Interviewer: The target is a resolvase/invertase-type recombinase catalytic domain-containing protein from Streptomycetaceae.

Target sequence: MPPTIPFQVVLYLAKSNSAFPERELRMCESYANTFNWDISLIVVDDETHAKGPEHRPMLQAALQRLLDRRAGAILVPTKATISPIDGEFNEFAERVEKASGFIQIATRR

Starting minibinder: NGIDFEALVRGLEKGELPYVRVQDLVSRMNKKERKEFLKVLRKARKSADPRTRKIINDIIDVLEFLLR

A model of the two together, with the target as the first chain:
Amino acid sequence: MPPTIPFQVVLYLAKSNSAFPERELRMCESYANTFNWDISLIVVDDETHAKGPEHRPMLQAALQRLLDRRAGAILVPTKATISPIDGEFNEFAERVEKASGFIQIATRR
Amino acid sequence: NGIDFEALVRGLEKGELPYVRVQDLVSRMNKKERKEFLKVLRKARKSADPRTRKIINDIIDVLEFLLR
């Protein structure tokens, strides 16, 4: 039997100011490595404090990766990366579930 | 004058530029810049080794989605 292909995820990062989220990138990479997940795509949105999930072009690109069946989850450092507003988060999470995926938050010690 | 797209591709080919930084730039490009970068990437893809071609294809996928 051939080796199992690792579970594929899209890593999604968000910027609220001009600083690149280097720490968050490392957290997500470490999280994926712990579970032997393969990060098949990394995308980054800027000015996310001003844009709900439906208006973030890179987040929509991440969702499209799931719709294309090229990844099974969107990996983010925190819930707030998607949205700190429960309604916005839940609405986007439903779209991810309809794409047969899930949102994974990289919460490790 | 704008973004030096050829330099971005050279950085990707040499492994000296993390592609996540390129995706960050793509997120901030306007439509004209994205179209121009797409053309440069498609040209570079033709002669790319397998590692670089995969990276280029991932960036192209995002650009094509954004330009729809």

Designer: All structures and outcomes here are computed predictions, and real binding may differ.

Interviewer: What does Y19F+F65H+L66M do to the binder?

Designer: Predicted affinity falls sharply, and the candidate has no reliable pose. In the starting design, our baseline, Y19 packs against target I42 and hydrogen-bonds to its backbone. Binder F65 and L66 cover the target helix around P57, M58 and A61. Losing the tyrosine hydroxyl or making position 65 more polar could each hurt.

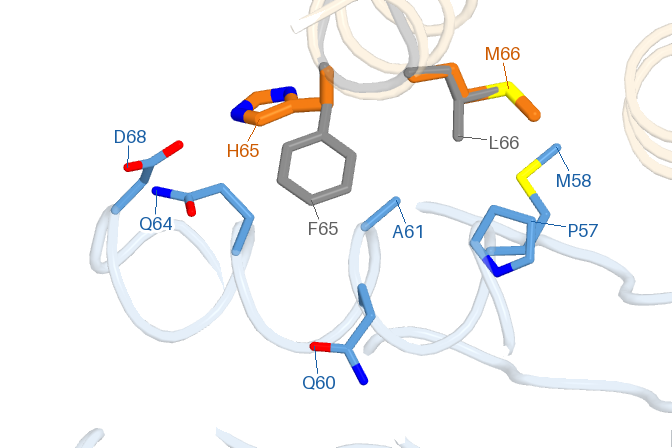
F65H and L66M overlaid on the earlier pose near target P57, M58 and A61, with old side chains gray, new ones orange and target residues blue. The close-ups each come from a single predicted structure, whose polar contacts are dashed; a bond that most other predictions lack is treated as absent in the text.

Interviewer: And R28E?

Designer: It is predicted to bind worse. Binder R28 rests on target D46, close to the like-charged K15. Glutamate forms a salt bridge with K15 but gives up D46, while binder S27 loses its hold on target V44 and M58. Those losses seem to outweigh the new charge pair.

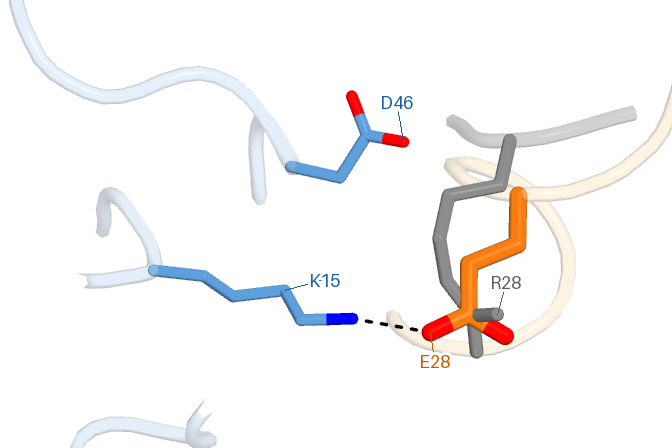
R28E with target K15 and D46.

Interviewer: What about Y19F+S27Y+D58S?

Designer: Predicted affinity drops steeply, with no dependable placement. Binder S27 hydrogen-bonds to the backbone of target V44, where tyrosine may be too bulky. The candidate also removes Y19's hydroxyl and the acid that pairs binder D58 with target R65, so the blame is unclear.

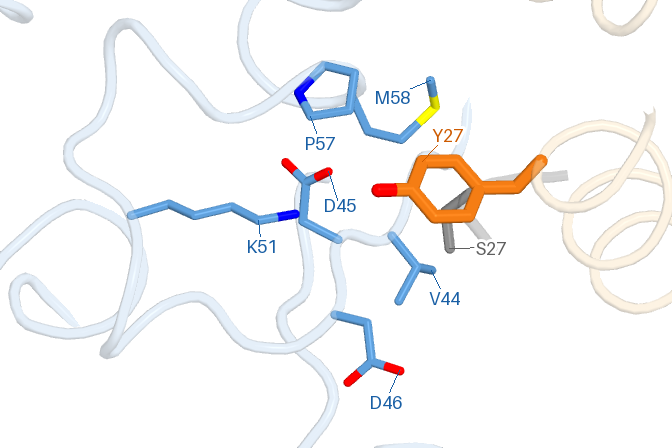
S27Y near target V44, D46 and M58.

Interviewer: How does V26I fare?

Designer: It is predicted to bind much worse. Binder V26, in the second helix, sits against target M58, and isoleucine leaves the pose uncertain. One extra carbon is the only difference, which suggests a very tight fit.

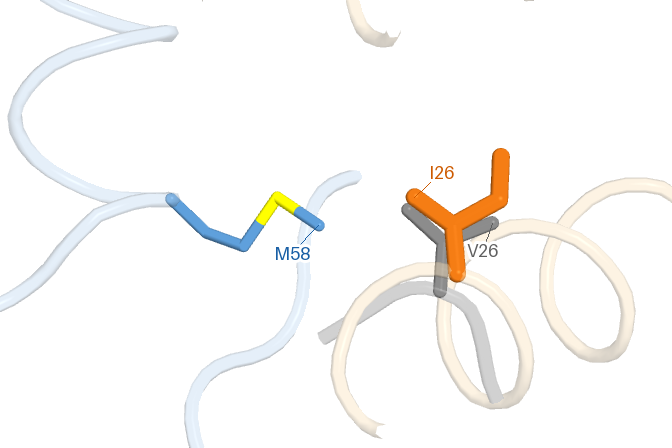
V26I beside target M58.

Interviewer: And D58N?

Designer: Predicted affinity is essentially unchanged, so the baseline stays. In the binder's fourth helix, asparagine still packs on target L41, replaces the salt bridge to R65 with a hydrogen bond, and reaches the backbone of S40. Neutral hydrogen bonds apparently compensate for the charge.

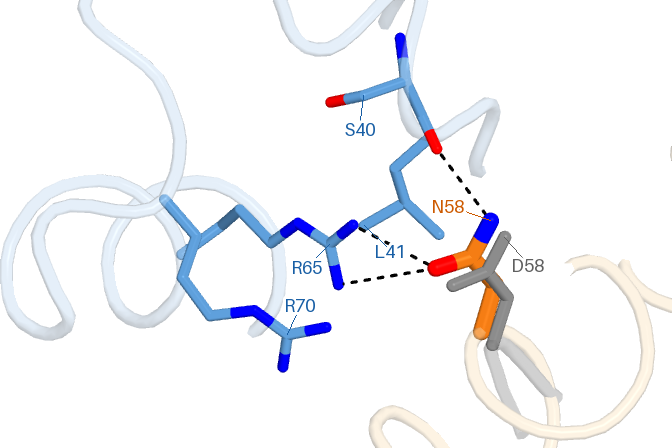
D58N with target S40, L41 and R65.

Interviewer: What happens with Y19M+R21V+D61E?

Designer: Predicted binding is far weaker, and no clear complex emerges. Methionine cannot reproduce Y19's hydrogen bond, and valine cannot replace binder R21's salt bridge to target E22. Glutamate keeps the charge that binder D61 offers target R65 and R70, but lengthens its reach. Any of these might matter.

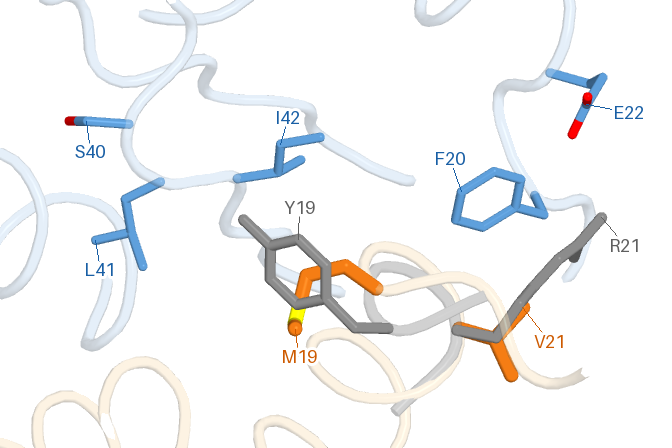
R21V and Y19M overlaid on the earlier pose near target F20, E22 and I42.

Interviewer: And R28L+K54R+D58N?

Designer: That is predicted to bind worse. Binder L28 still touches target D46, without a complementary charge, and position 54 loses its faint contact with target S40. N58 behaves as before, when it made little difference, so I suspect the other changes.

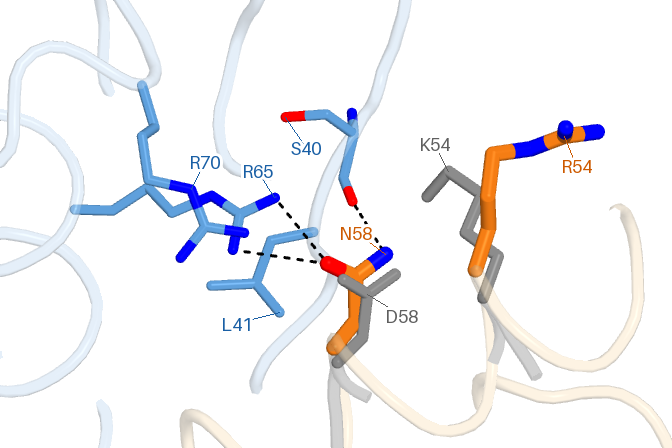
D58N and K54R near target S40, L41 and R65.

Interviewer: What does Q23M do?

Designer: Predicted affinity rises, and this becomes the baseline. Both side chains only graze target L41, I42, V44 and M58, while binder D58 gains a salt bridge to target R70. Methionine may suit these hydrophobic surroundings better than a polar amide, though its own contacts hardly explain the gain.

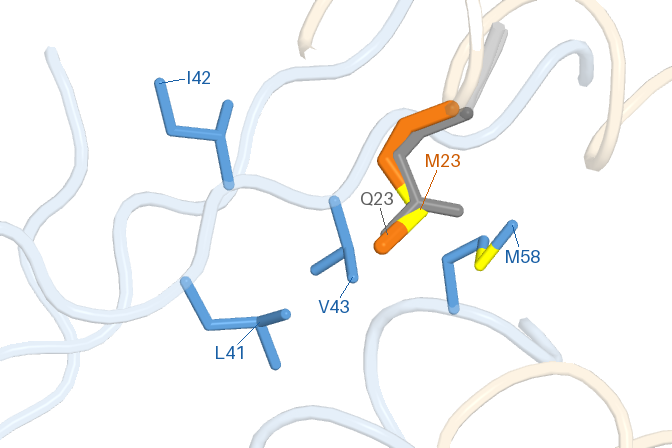
Q23M among target L41, I42, V43 and M58.

Interviewer: What about S27L+F65Y+R68K?

Designer: It is predicted to bind far worse than the new baseline, with no trustworthy pose. Leucine removes S27's hydrogen-bonding group, and tyrosine adds a hydroxyl where F65 lies on target Q60, A61 and Q64. Binder R68, in a loop, has no lasting contact to lose, so it seems the least likely culprit.

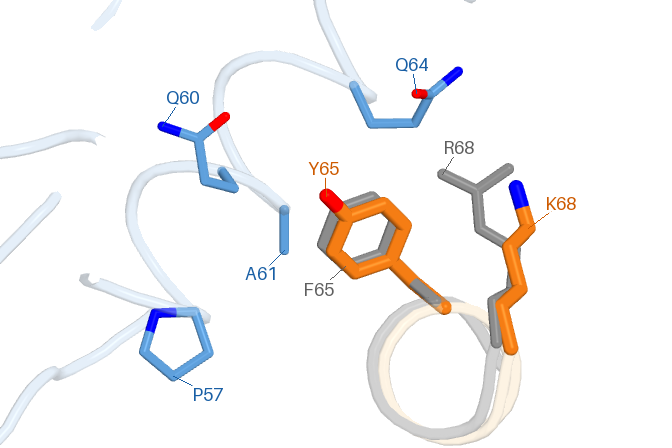
F65Y and R68K near target P57, Q60, A61 and Q64.

Interviewer: And E16R?

Designer: Predicted affinity falls. Neither residue touches the target consistently, although binder R28 loses contact with target D46. Any effect appears indirect, and the contacts leave the cause open.

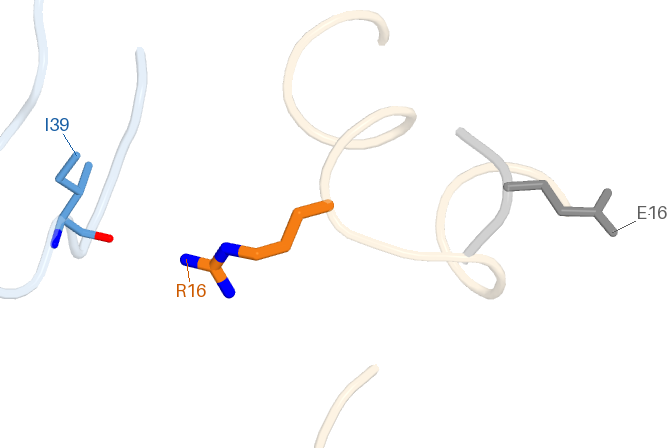
E16R near target I39, with the old binder overlaid on the new pose.

Interviewer: How does V20L+R28K+E36K fare?

Designer: It is predicted to bind much better and takes over as the baseline. Binder L20 keeps target F20 but lets go of I42. Binder K28 forms a salt bridge with target D46 that arginine did not, while K36, in the third helix, stays off the interface. Binder E16 and L17 now pack on target L25 and E22, respectively, although the salt bridges from binder R21 to target E22 and binder D58 to target R70 disappear. The second helix may sit more snugly, but no single change can take the credit.

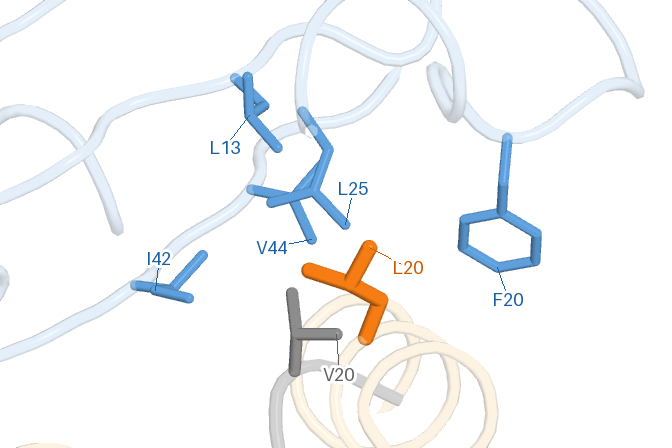
V20L with target F20, L25 and I42.

Interviewer: What about E16L+V26T+V62D?

Designer: Predicted affinity plunges, and the binder's position becomes uncertain. Both binder valines pack on target M58, with V62 also against L41, so a hydroxyl and a charge probably fit poorly there. Leucine at binder position 16 would remove a like-charge approach to target E29, but any benefit is hidden.

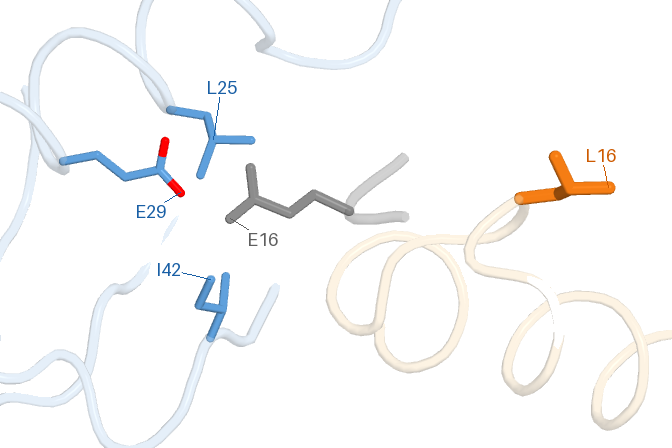
E16L overlaid on the earlier pose near target L25 and E29.

Interviewer: And Y19D+L20V+K28R?

Designer: This candidate is predicted to bind worse. Binder D19 loses tyrosine's grip on target I42. Reverting the other positions restores V20's contact with I42 but costs the salt bridge to target D46, and binder E16 and L17 lose their packing. The losses plausibly add up.

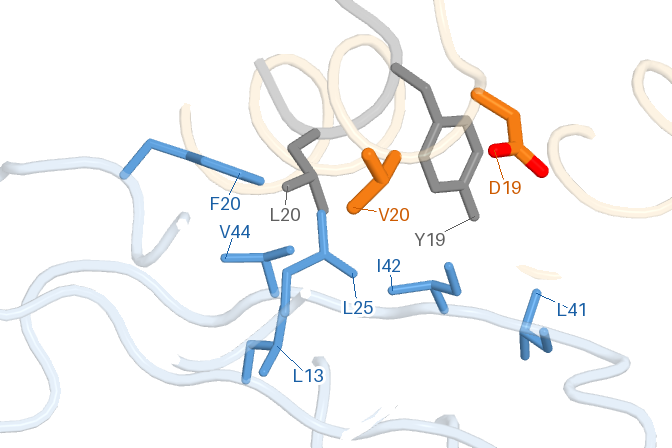
L20V and Y19D near target F20, L25 and I42.

Interviewer: What does K28H+D61W+V62L do?

Designer: Predicted affinity falls a long way. Binder W61 spreads over target L41, A61, Q64 and R65 and hydrogen-bonds to D68, but forfeits the salt bridges to R65 and R70. Binder H28 only hydrogen-bonds to target D46, and L62 trades target L41 for V43. Binder E16 and L17 disengage too. Added bulk seems a poor substitute for the charge pairs and original fit.

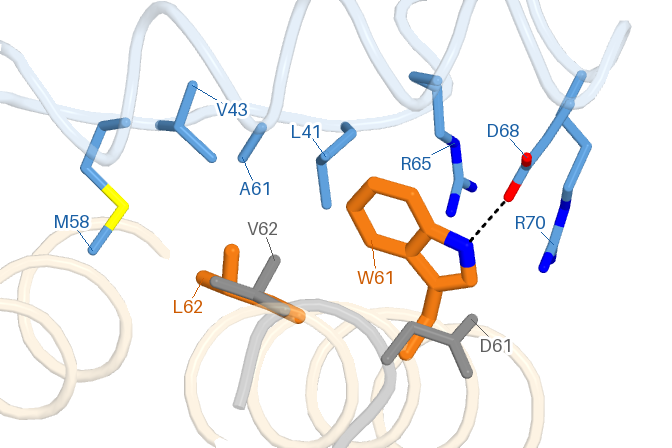
D61W and V62L with target L41, V43, M58, R65 and R70.

Interviewer: And E16Y+L20W+F65Y?

Designer: It is predicted to bind far worse, without a convincing pose. All the side chains grow, at positions facing target L25, F20 and A61 respectively. Crowding is plausible, but I cannot say where.

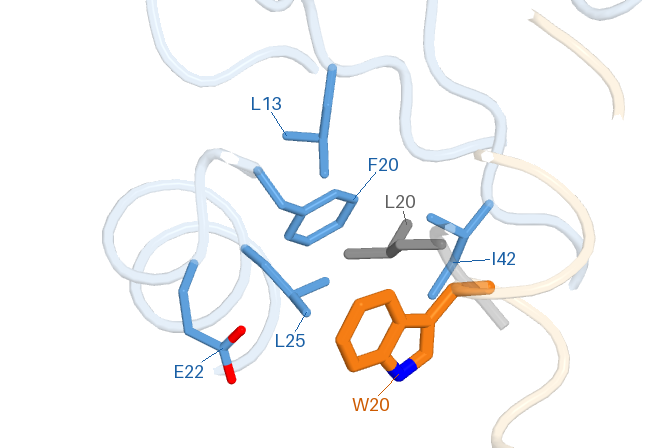
L20W near target L13, F20 and L25.

Interviewer: What about L17I+L20V+R42K?

Designer: Predicted affinity drops substantially. Binder I17 loses leucine's contact with target E22, and binder E16 and M23 lose their packing on target L25 and M58. Binder V20 reaches target L25 and I42, and earlier salt bridges return, apparently without compensating. Binder position 42 makes no stable contact either way.

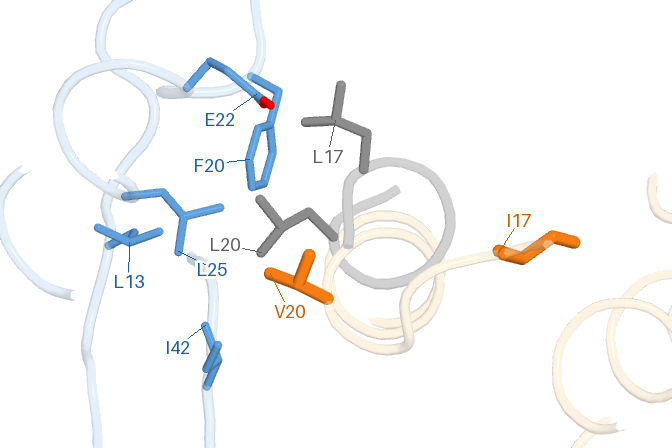
L20V and L17I near target F20, E22, L25 and I42.

Interviewer: Which design comes out best overall?

Designer: The one carrying V20L+Q23M+R28K+E36K, which has a confidently modelled interface and is predicted to bind far better than the start.

Final sequence: NGIDFEALVRGLEKGELPYLRVMDLVSKMNKKERKKFLKVLRKARKSADPRTRKIINDIIDVLEFLLR

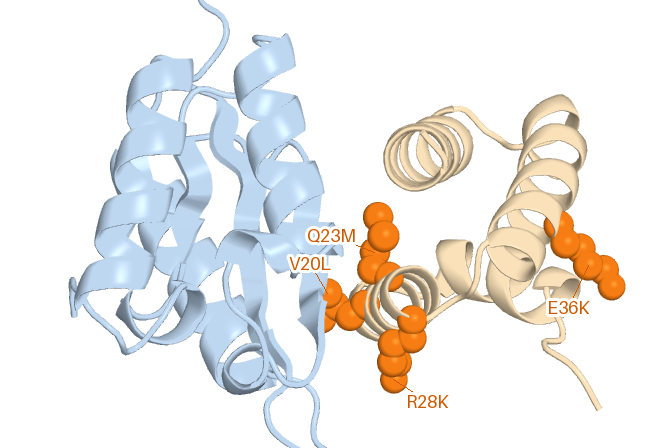
The final complex, with the target pale blue, the binder pale orange and changed side chains as orange spheres.

Interviewer: So what does this target want from a binder?

Designer: The predictions favor hydrophobic side chains of the right size around target L41 and M58: on the binder, methionine at 23 and valine at 26 and 62, with F65 and L66 along the adjoining target helix. They favor binder Y19 and a small S27 by the target's I42 to V44 strand, and leucines at binder positions 17 and 20 against target E22 and F20. Around that core, they favor binder K28 facing target D46, binder D61 facing target R65 and R70, and aspartate or asparagine at 58.

They argue against isoleucine at 26, glutamate at 28 and arginine at 16, each unfavorable alone in the baseline of the time. Polar groups in the hydrophobic patch, larger aromatics and replacing Y19 also look risky, though that evidence comes only from combined changes.